Researcher: The surface this antibody Fv covers is a patch of helices, strands and loops on a TrmB family transcriptional regulator from Archaeoglobi.

The target sequence is: MMSIKQMAKTMDCKSFLQCFFGLNSEDVRVYEALSMGFERIEDISKFVGKKENSVYKSLQKLMISGLAYREKKVIEGGGYYFVYKPTPKSEIAREIENVLNELCEKVKSLMRDFLDSGPRLQGLRNLQ

The starting binder is: VH: EVQLVESGAEVKKPGSSVKVSCMASGGSIRNYLISWVRQAPGQGLEWMGGILPAFDIINYAQKFQGRVTITADASTSTVYMELSSLRSEDTAVYYCARNFGLPLDPDDKDKTDVWGQGTTVTVSS VL: QSALTQPASLSGSPGQSITISCSGSSSIMRYNWGISWYQQHPGKAPKLIIYDDDERASGVSDRLSGSKSGTTASLTISGLQAEDEADYYCSSLGPNLVVVFGGGTKLTVL

Structure prediction before any mutation:
Amino acid sequence: MMSIKQMAKTMDCKSFLQCFFGLNSEDVRVYEALSMGFERIEDISKFVGKKENSVYKSLQKLMISGLAYREKKVIEGGGYYFVYKPTPKSEIAREIENVLNELCEKVKSLMRDFLDSGPRLQGLRNLQ
Amino acid sequence: EVQLVESGAEVKKPGSSVKVSCMASGGSIRNYLISWVRQAPGQGLEWMGGILPAFDIINYAQKFQGRVTITADASTSTVYMELSSLRSEDTAVYYCARNFGLPLDPDDKDKTDVWGQGTTVTVSS
Amino acid sequence: QSALTQPASLSGSPGQSITISCSGSSSIMRYNWGISWYQQHPGKAPKLIIYDDDERASGVSDRLSGSKSGTTASLTISGLQAEDEADYYCSSLGPNLVVVFGGGTKLTVL
């Protein structure tokens, strides 16, 4: 596990996304497919070379992380299907900034607790 | 058929904490978003936070950040919500709910939304 | 203050149709898992009636229908009946599984 100190010196865009959003390499490839304009699971599956069920699980993870969203398309005569799209980068950037601000405030709070703590690190008990 | 059973009503003093349990019977909690929603007398629904155990995701509404803790015990199919530093404004009915619309398996037919019966928490001095 | 805006109250006569609106920002209304609607009668837990913008939950009358256009979702109840008198809430499930409820609409059937 790479320390935050090491990550600040060596992190690139891909490793940042994987670390920040908890994504594996397959998830990132699915995200890349969305960024290229692939919208349907079957098309994404062909592009990334993975089964549709695996792509579906990656899409769910991307949506939970705020990197993707879906739109329902209603079929004339009944039924529907979903198309998947990347979240606009401005929205992703806003989310990243919000999380970093929250982390910074949490770290500052823990740093104060550390400076005030005794020989046992009791002030650091709620780091999550 | 899934049911969510919450722990019983509680009367608390200001400044204390309350921990409400929500046990799922006849179904799973692992692959579902389990949310806590409260409703003060005469007021609307207010989401407090939720947990999706399969993804190790826990999130809280900003209003409750720092006061609420949600945990899950998969072995007992139980989710807990603890609210600390209670105030009179925290008097409400607290619901757990299994929210619809997050199927991890596309063939999963369990798309019904399930709510607990509600737990009344009264904060009075 | 709720990030989803609903009218506080609406009324209608038996047999009429009524539409409850639910509006929010693009981030809440578009980048989500779909808009849901809940019905709550006095003293009872909320009941899901619409999910995914326009899908009726099991056992819900076809008099109730949902739609979404742009940043506004709508719940329409046709052929109003006394049993439709209740509080109605829209909700959005968004990124990081954050749920937002509208402020609620009290529907009175006169």

Modeller: Every structure and outcome here comes from computation, and none from measurement. Binder residues are marked heavy or light, and numbered sequentially along each chain. Each trial is compared with the parent sequence, meaning the best design so far.

Researcher: In what direction, if any, does leucine in place of heavy Phe55 move binding?

Modeller: Upward, in the prediction, so it joins the parent sequence. In CDR-H2, phenylalanine rests against target Lys61 and Ile64, whereas leucine only grazes Ile64. Heavy Pro103 also loses its backbone hydrogen bond to target Tyr56, and light Arg30 its salt bridge to target Glu71. The contacts don't explain the gain.

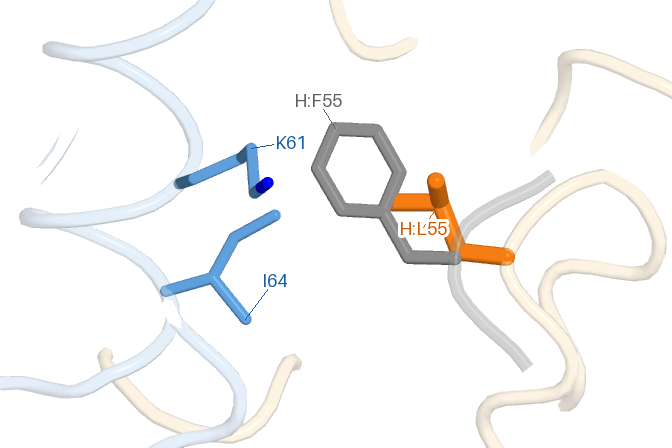
Leucine in place of heavy Phe55, with the old side chain gray, the new one orange, and target Lys61 and Ile64 blue. The close-ups each come from a single predicted structure, whose polar contacts are dashed; the text goes by what most predictions agree on, which may be fewer bonds.

Researcher: Would isoleucine in place of light Asn32 leave the antibody worse at binding the target, or better?

Modeller: Far worse, as modelled. This CDR-L1 asparagine only brushes target Met63, yet with isoleucine the binder cannot be placed reliably. Asparagine may help shape the loop.

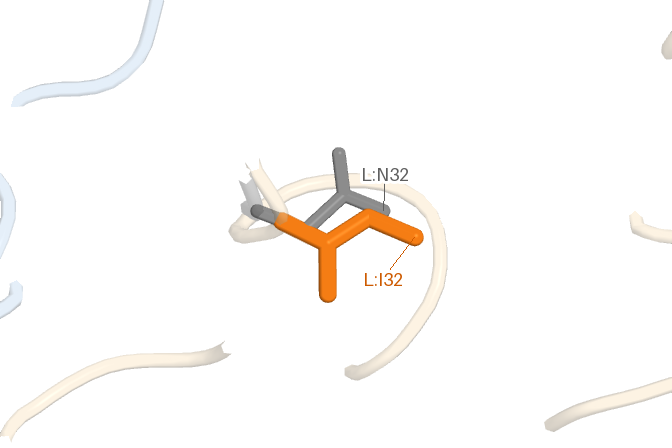
Isoleucine in place of light Asn32.

Researcher: What do you anticipate from glutamate in place of heavy Arg30, together with isoleucine in place of heavy Pro106?

Modeller: A predicted improvement, and both mutations are carried forward. Heavy position 30, in CDR-H1, has no stable target contact either way. In CDR-H3, proline lies against target Tyr56; isoleucine keeps that and adds packing and a backbone hydrogen bond with target Asn53. Heavy Ile57 now meets target Ile64, and heavy Pro103 regains its bond. This trial alone cannot credit either mutation.

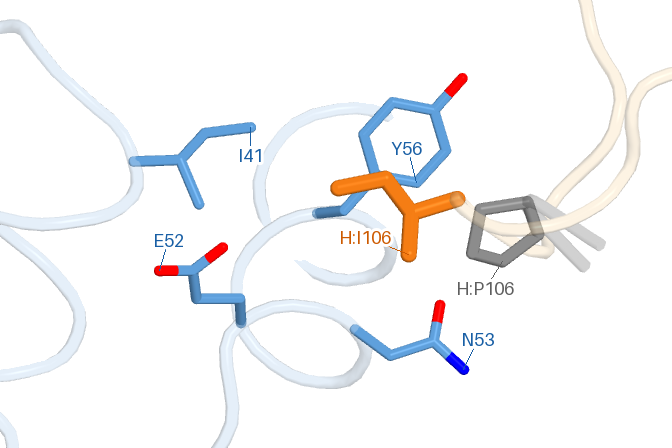
Isoleucine in place of heavy Pro106, near target Asn53 and Tyr56.

Researcher: With tryptophan in place of light Tyr31, does the antibody bind more or less avidly?

Modeller: Less avidly, the prediction suggests. This CDR-L1 tyrosine nestles against target Tyr69, Pro88 and Glu91. Tryptophan finds no lasting contact, and packing shifts elsewhere in both chains, so the larger ring probably fits poorly.

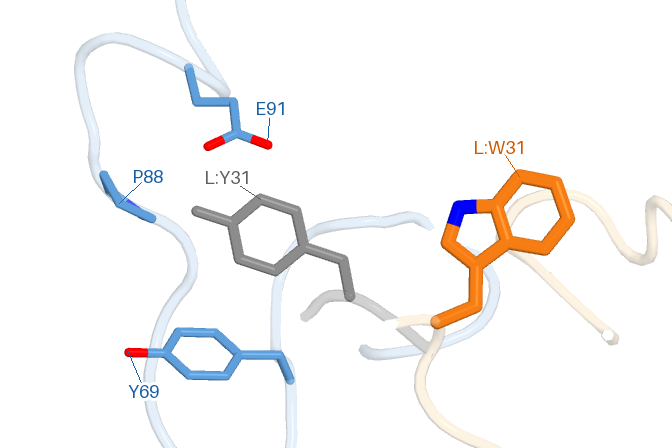
Tryptophan in place of light Tyr31, with target Tyr69, Pro88 and Glu91.

Researcher: How does phenylalanine in place of heavy Leu55 compare with the parent sequence?

Modeller: It falls short in predicted affinity. Leucine by now sits against target Lys61, and phenylalanine reaches both Lys61 and Ile64. Again the smaller side chain is favored despite touching less.

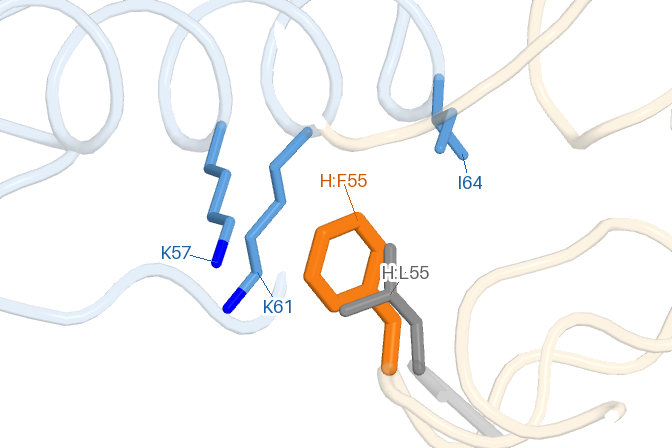
Phenylalanine in place of heavy Leu55, with target Lys57, Lys61 and Ile64.

Researcher: Should serine in place of light Tyr31 be avoided?

Modeller: Yes, computed binding drops sharply. Serine loses all the tyrosine's packing, and light Arg30 leaves target Tyr69, although light Asn32 picks up target Met63, Tyr69 and Arg70. Taken with tryptophan, this suggests a site sized for tyrosine.

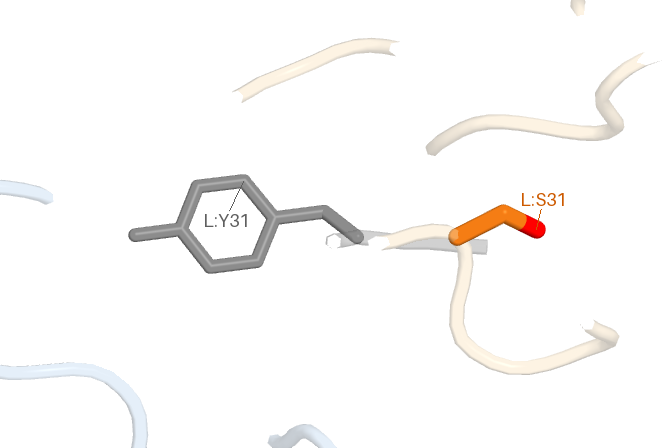
Serine in place of light Tyr31, with the old binder overlaid on the new pose.

Researcher: Which way does tyrosine in place of heavy Asp105 move binding?

Modeller: Steeply downward, as modelled. The CDR-H3 aspartate hydrogen-bonds to target Asn53. Tyrosine merely skims Asn53 and Tyr56, and heavy Ile106 loses its packing against Asn53. The bulky ring may keep this loop from settling.

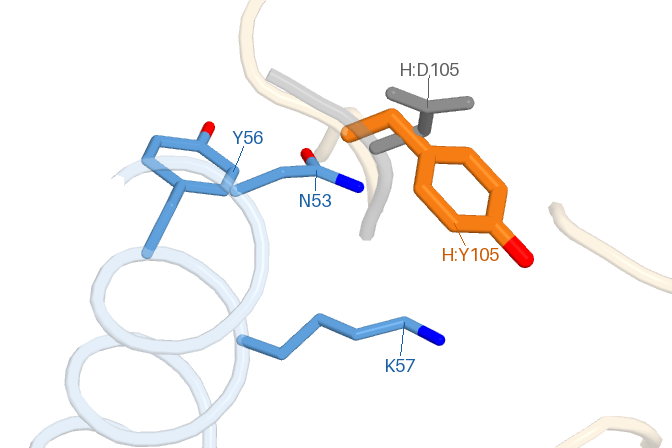
Tyrosine in place of heavy Asp105, with target Asn53, Tyr56 and Lys57.

Researcher: Would tryptophan in place of light Asp52 weaken the antibody's hold on the target or strengthen it?

Modeller: It is predicted to weaken it greatly. This CDR-L2 aspartate forms a salt bridge with target Arg70 and a backbone hydrogen bond with target Lys72. Tryptophan trades these for packing against target Tyr80 and Phe82. Light Arg30 gains a salt bridge to target Glu91, but light Tyr31 loses its packing. A small acid seems better suited to this basic patch.

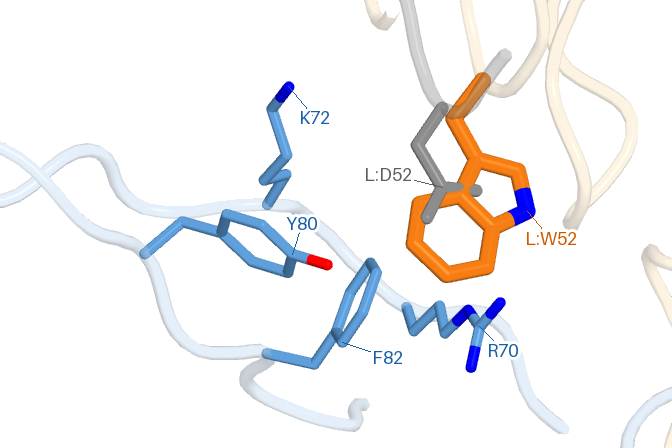
Tryptophan in place of light Asp52, with target Arg70, Lys72, Tyr80 and Phe82.

Researcher: What do you expect from proline in place of heavy Ile106?

Modeller: Essentially no change in predicted binding, so isoleucine stays. Proline still lies against target Asn53 and Tyr56 but lacks the backbone hydrogen bond, which appears dispensable. That points to heavy Glu30 as a source of the earlier paired gain, though no direct contact explains it.

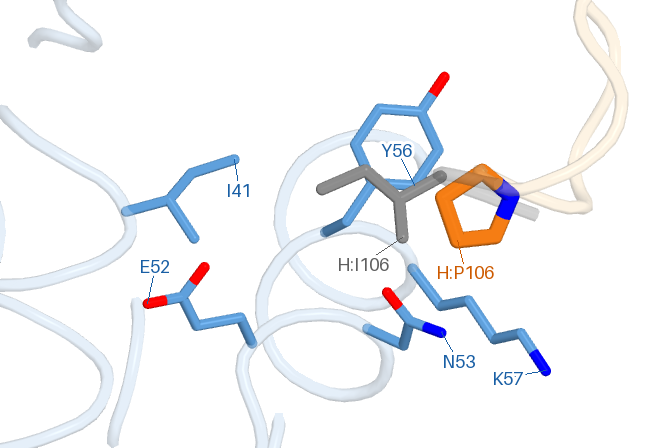
Proline in place of heavy Ile106, near target Asn53, Tyr56 and Lys57.

Researcher: With tryptophan in place of heavy Ile57, is binding more or less avid?

Modeller: Apparently neither; modelled binding looks unchanged, and the parent sequence stands. Both side chains lean on target Ile64 from CDR-H2, so the extra hydrophobic bulk seems to add little.

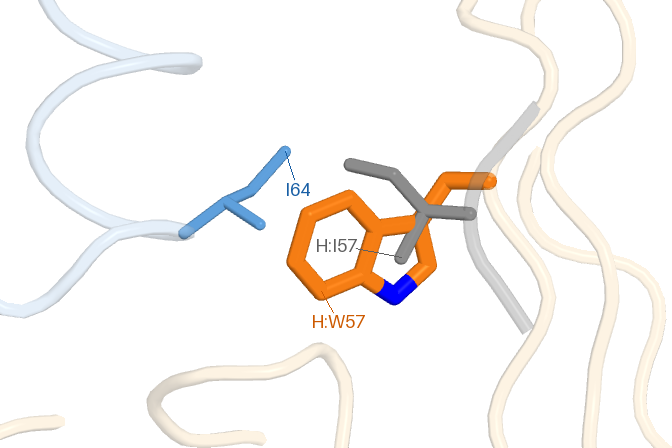
Tryptophan in place of heavy Ile57, beside target Ile64.

Researcher: How does phenylalanine in place of light Trp33 compare with the parent sequence?

Modeller: Its computed affinity is lower. The CDR-L1 tryptophan hydrogen-bonds to target Gln60 and covers target Met63 and Ile64. Phenylalanine touches all three and gains a backbone bond to target Arg70, but its ring has no donor for Gln60. Heavy Ile57 also slips off Ile64. Either loss may contribute.

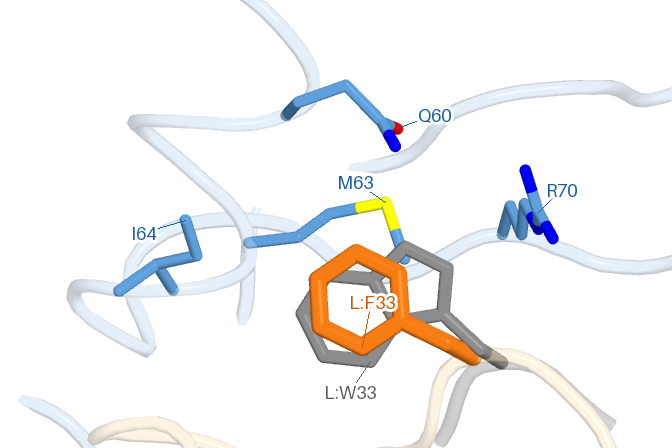
Phenylalanine in place of light Trp33, with target Gln60, Met63, Ile64 and Arg70.

Researcher: Should valine in place of heavy Ile106 be avoided?

Modeller: Yes, predicted binding drops. Valine keeps the backbone bond to target Asn53 and the packing with Asn53 and Tyr56, so the contacts offer no explanation. Nor does size alone, since proline is tolerated.

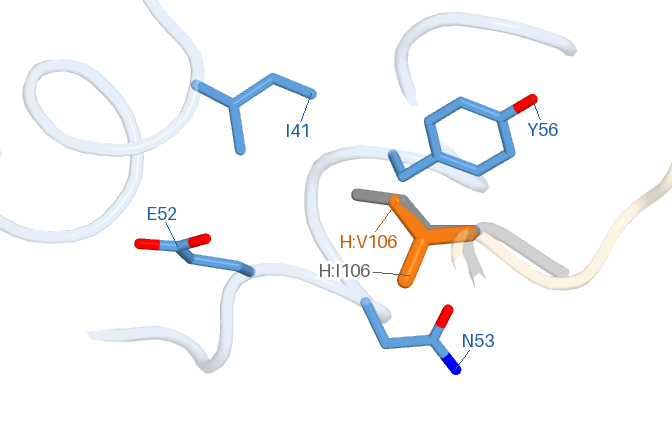
Valine in place of heavy Ile106, near target Asn53 and Tyr56.

Researcher: In what direction does aspartate in place of light Trp33 move binding?

Modeller: Far downward, in the prediction. Tryptophan's hold on target Gln60, Met63 and Ile64 gives way to a complex with no dependable arrangement. A small, charged side chain is probably a poor cover for hydrophobic methionine and isoleucine.

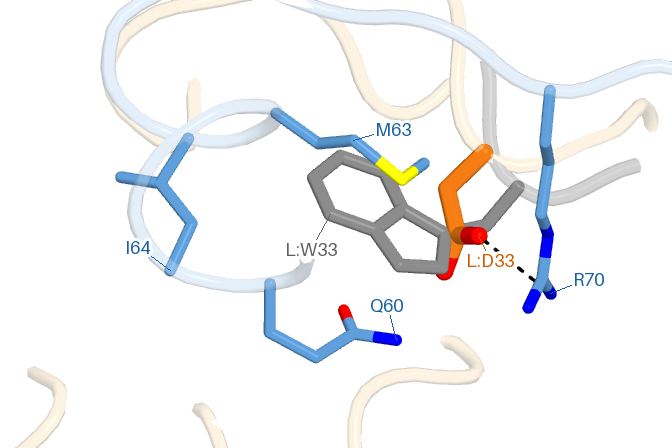
Aspartate in place of light Trp33, with target Gln60, Met63, Ile64 and Arg70.

Researcher: Would threonine in place of heavy Pro103 make this a worse binder or a better one?

Modeller: Better, as computed, and it enters the parent sequence. Both residues make a backbone hydrogen bond from CDR-H3 to target Tyr56. Heavy Ile57 loses target Ile64 and light Tyr31 loses target Pro88, so the contacts don't account for the gain. Removing proline's constraint might let the loop relax.

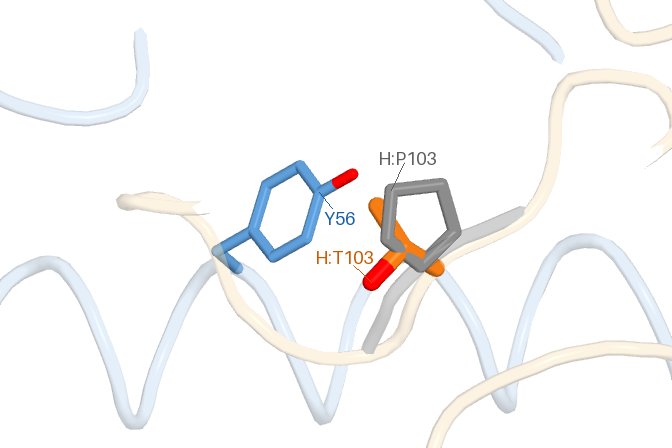
Threonine in place of heavy Pro103, beside target Tyr56.

Researcher: What do you anticipate from tyrosine in place of light Trp33?

Modeller: A decline in predicted binding. Tyrosine keeps the hydrogen bond to target Gln60 and the contact with Met63, but misses Ile64. Light Tyr31 regains target Pro88 but loses a hydrogen bond to target Glu91; heavy Ile106 loses its backbone bond, and light Arg30 leaves target Tyr69. Of the residues tried here, only tryptophan both bonds to Gln60 and covers Ile64, which may be its advantage.

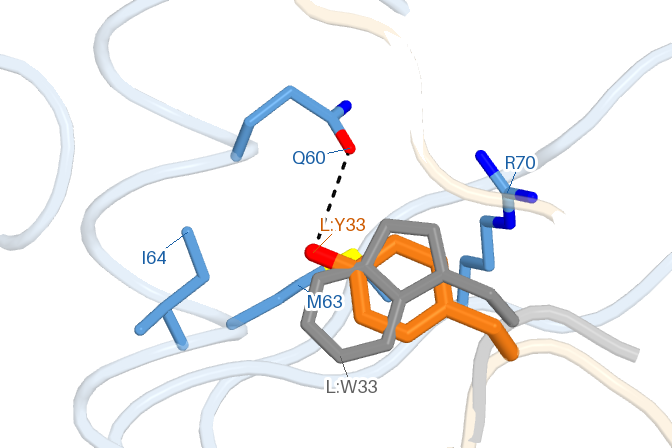
Tyrosine in place of light Trp33, with target Gln60, Met63, Ile64 and Arg70.

Researcher: With heavy Thr103 present, does proline in place of heavy Ile106 make binding more or less avid?

Modeller: Neither, the prediction suggests, and isoleucine remains. Proline again gives up the backbone bond while staying against target Asn53 and Tyr56.

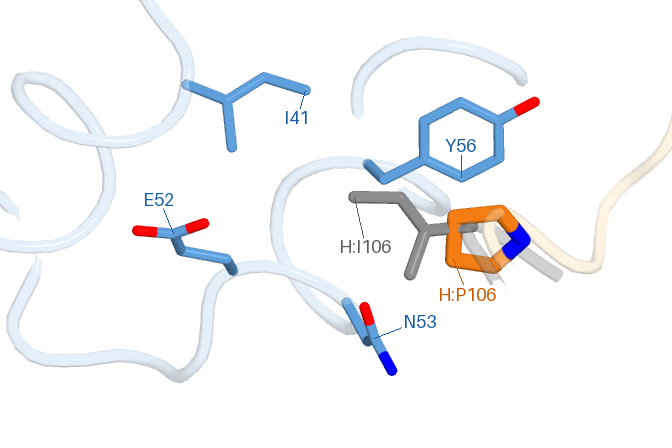
Proline in place of heavy Ile106, with target Ile41, Glu52, Asn53 and Tyr56.

Researcher: How does serine in place of heavy Asp105 compare with the parent sequence?

Modeller: It matches closely in predicted affinity and is not adopted. In this parent, aspartate only grazes target Asn53 and Tyr56. Serine hydrogen-bonds to Asn53, and heavy Thr103 adds a bond to Tyr56. The charge seems unnecessary, which fits bulk being tyrosine's problem.

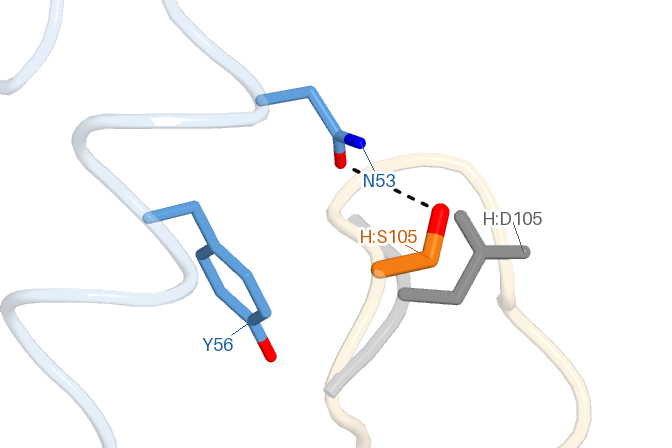
Serine in place of heavy Asp105, with target Asn53 and Tyr56.

Researcher: Which design is best overall?

Modeller: The one with heavy Glu30, Leu55, Thr103 and Ile106 and an unchanged light chain. It is predicted to bind far better than the start, with a confidently modelled interface.

Its sequence is: VH: EVQLVESGAEVKKPGSSVKVSCMASGGSIENYLISWVRQAPGQGLEWMGGILPALDIINYAQKFQGRVTITADASTSTVYMELSSLRSEDTAVYYCARNFGLTLDIDDKDKTDVWGQGTTVTVSS VL: QSALTQPASLSGSPGQSITISCSGSSSIMRYNWGISWYQQHPGKAPKLIIYDDDERASGVSDRLSGSKSGTTASLTISGLQAEDEADYYCSSLGPNLVVVFGGGTKLTVL

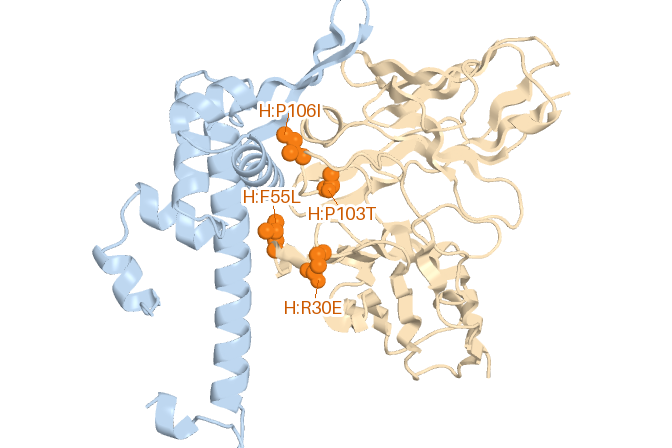
The final complex, with the target pale blue, the binder pale orange, and side chains that differ from the start as orange spheres.

Researcher: What does this target want from a binder?

Modeller: The predictions favor light Trp33 against target Gln60, Met63 and Ile64, light Tyr31 against target Tyr69 and Glu91, and light Asn32 between them. They favor an acid at light position 52, near target Arg70 and Lys72. Light Asp54 and Glu55 also form salt bridges to Lys72, and CDR-L3 meets target Ile64 and Gly66, though no trial tests those positions.

On the heavy chain, they favor leucine over phenylalanine at 55, threonine over proline at 103, a small polar residue at 105, isoleucine or proline at 106, and probably glutamate at 30. They argue against replacing light Tyr31 or Trp33, even with the other aromatics tried, and against isoleucine at light 32, bulky rings at light 52 or heavy 105, and valine at heavy 106.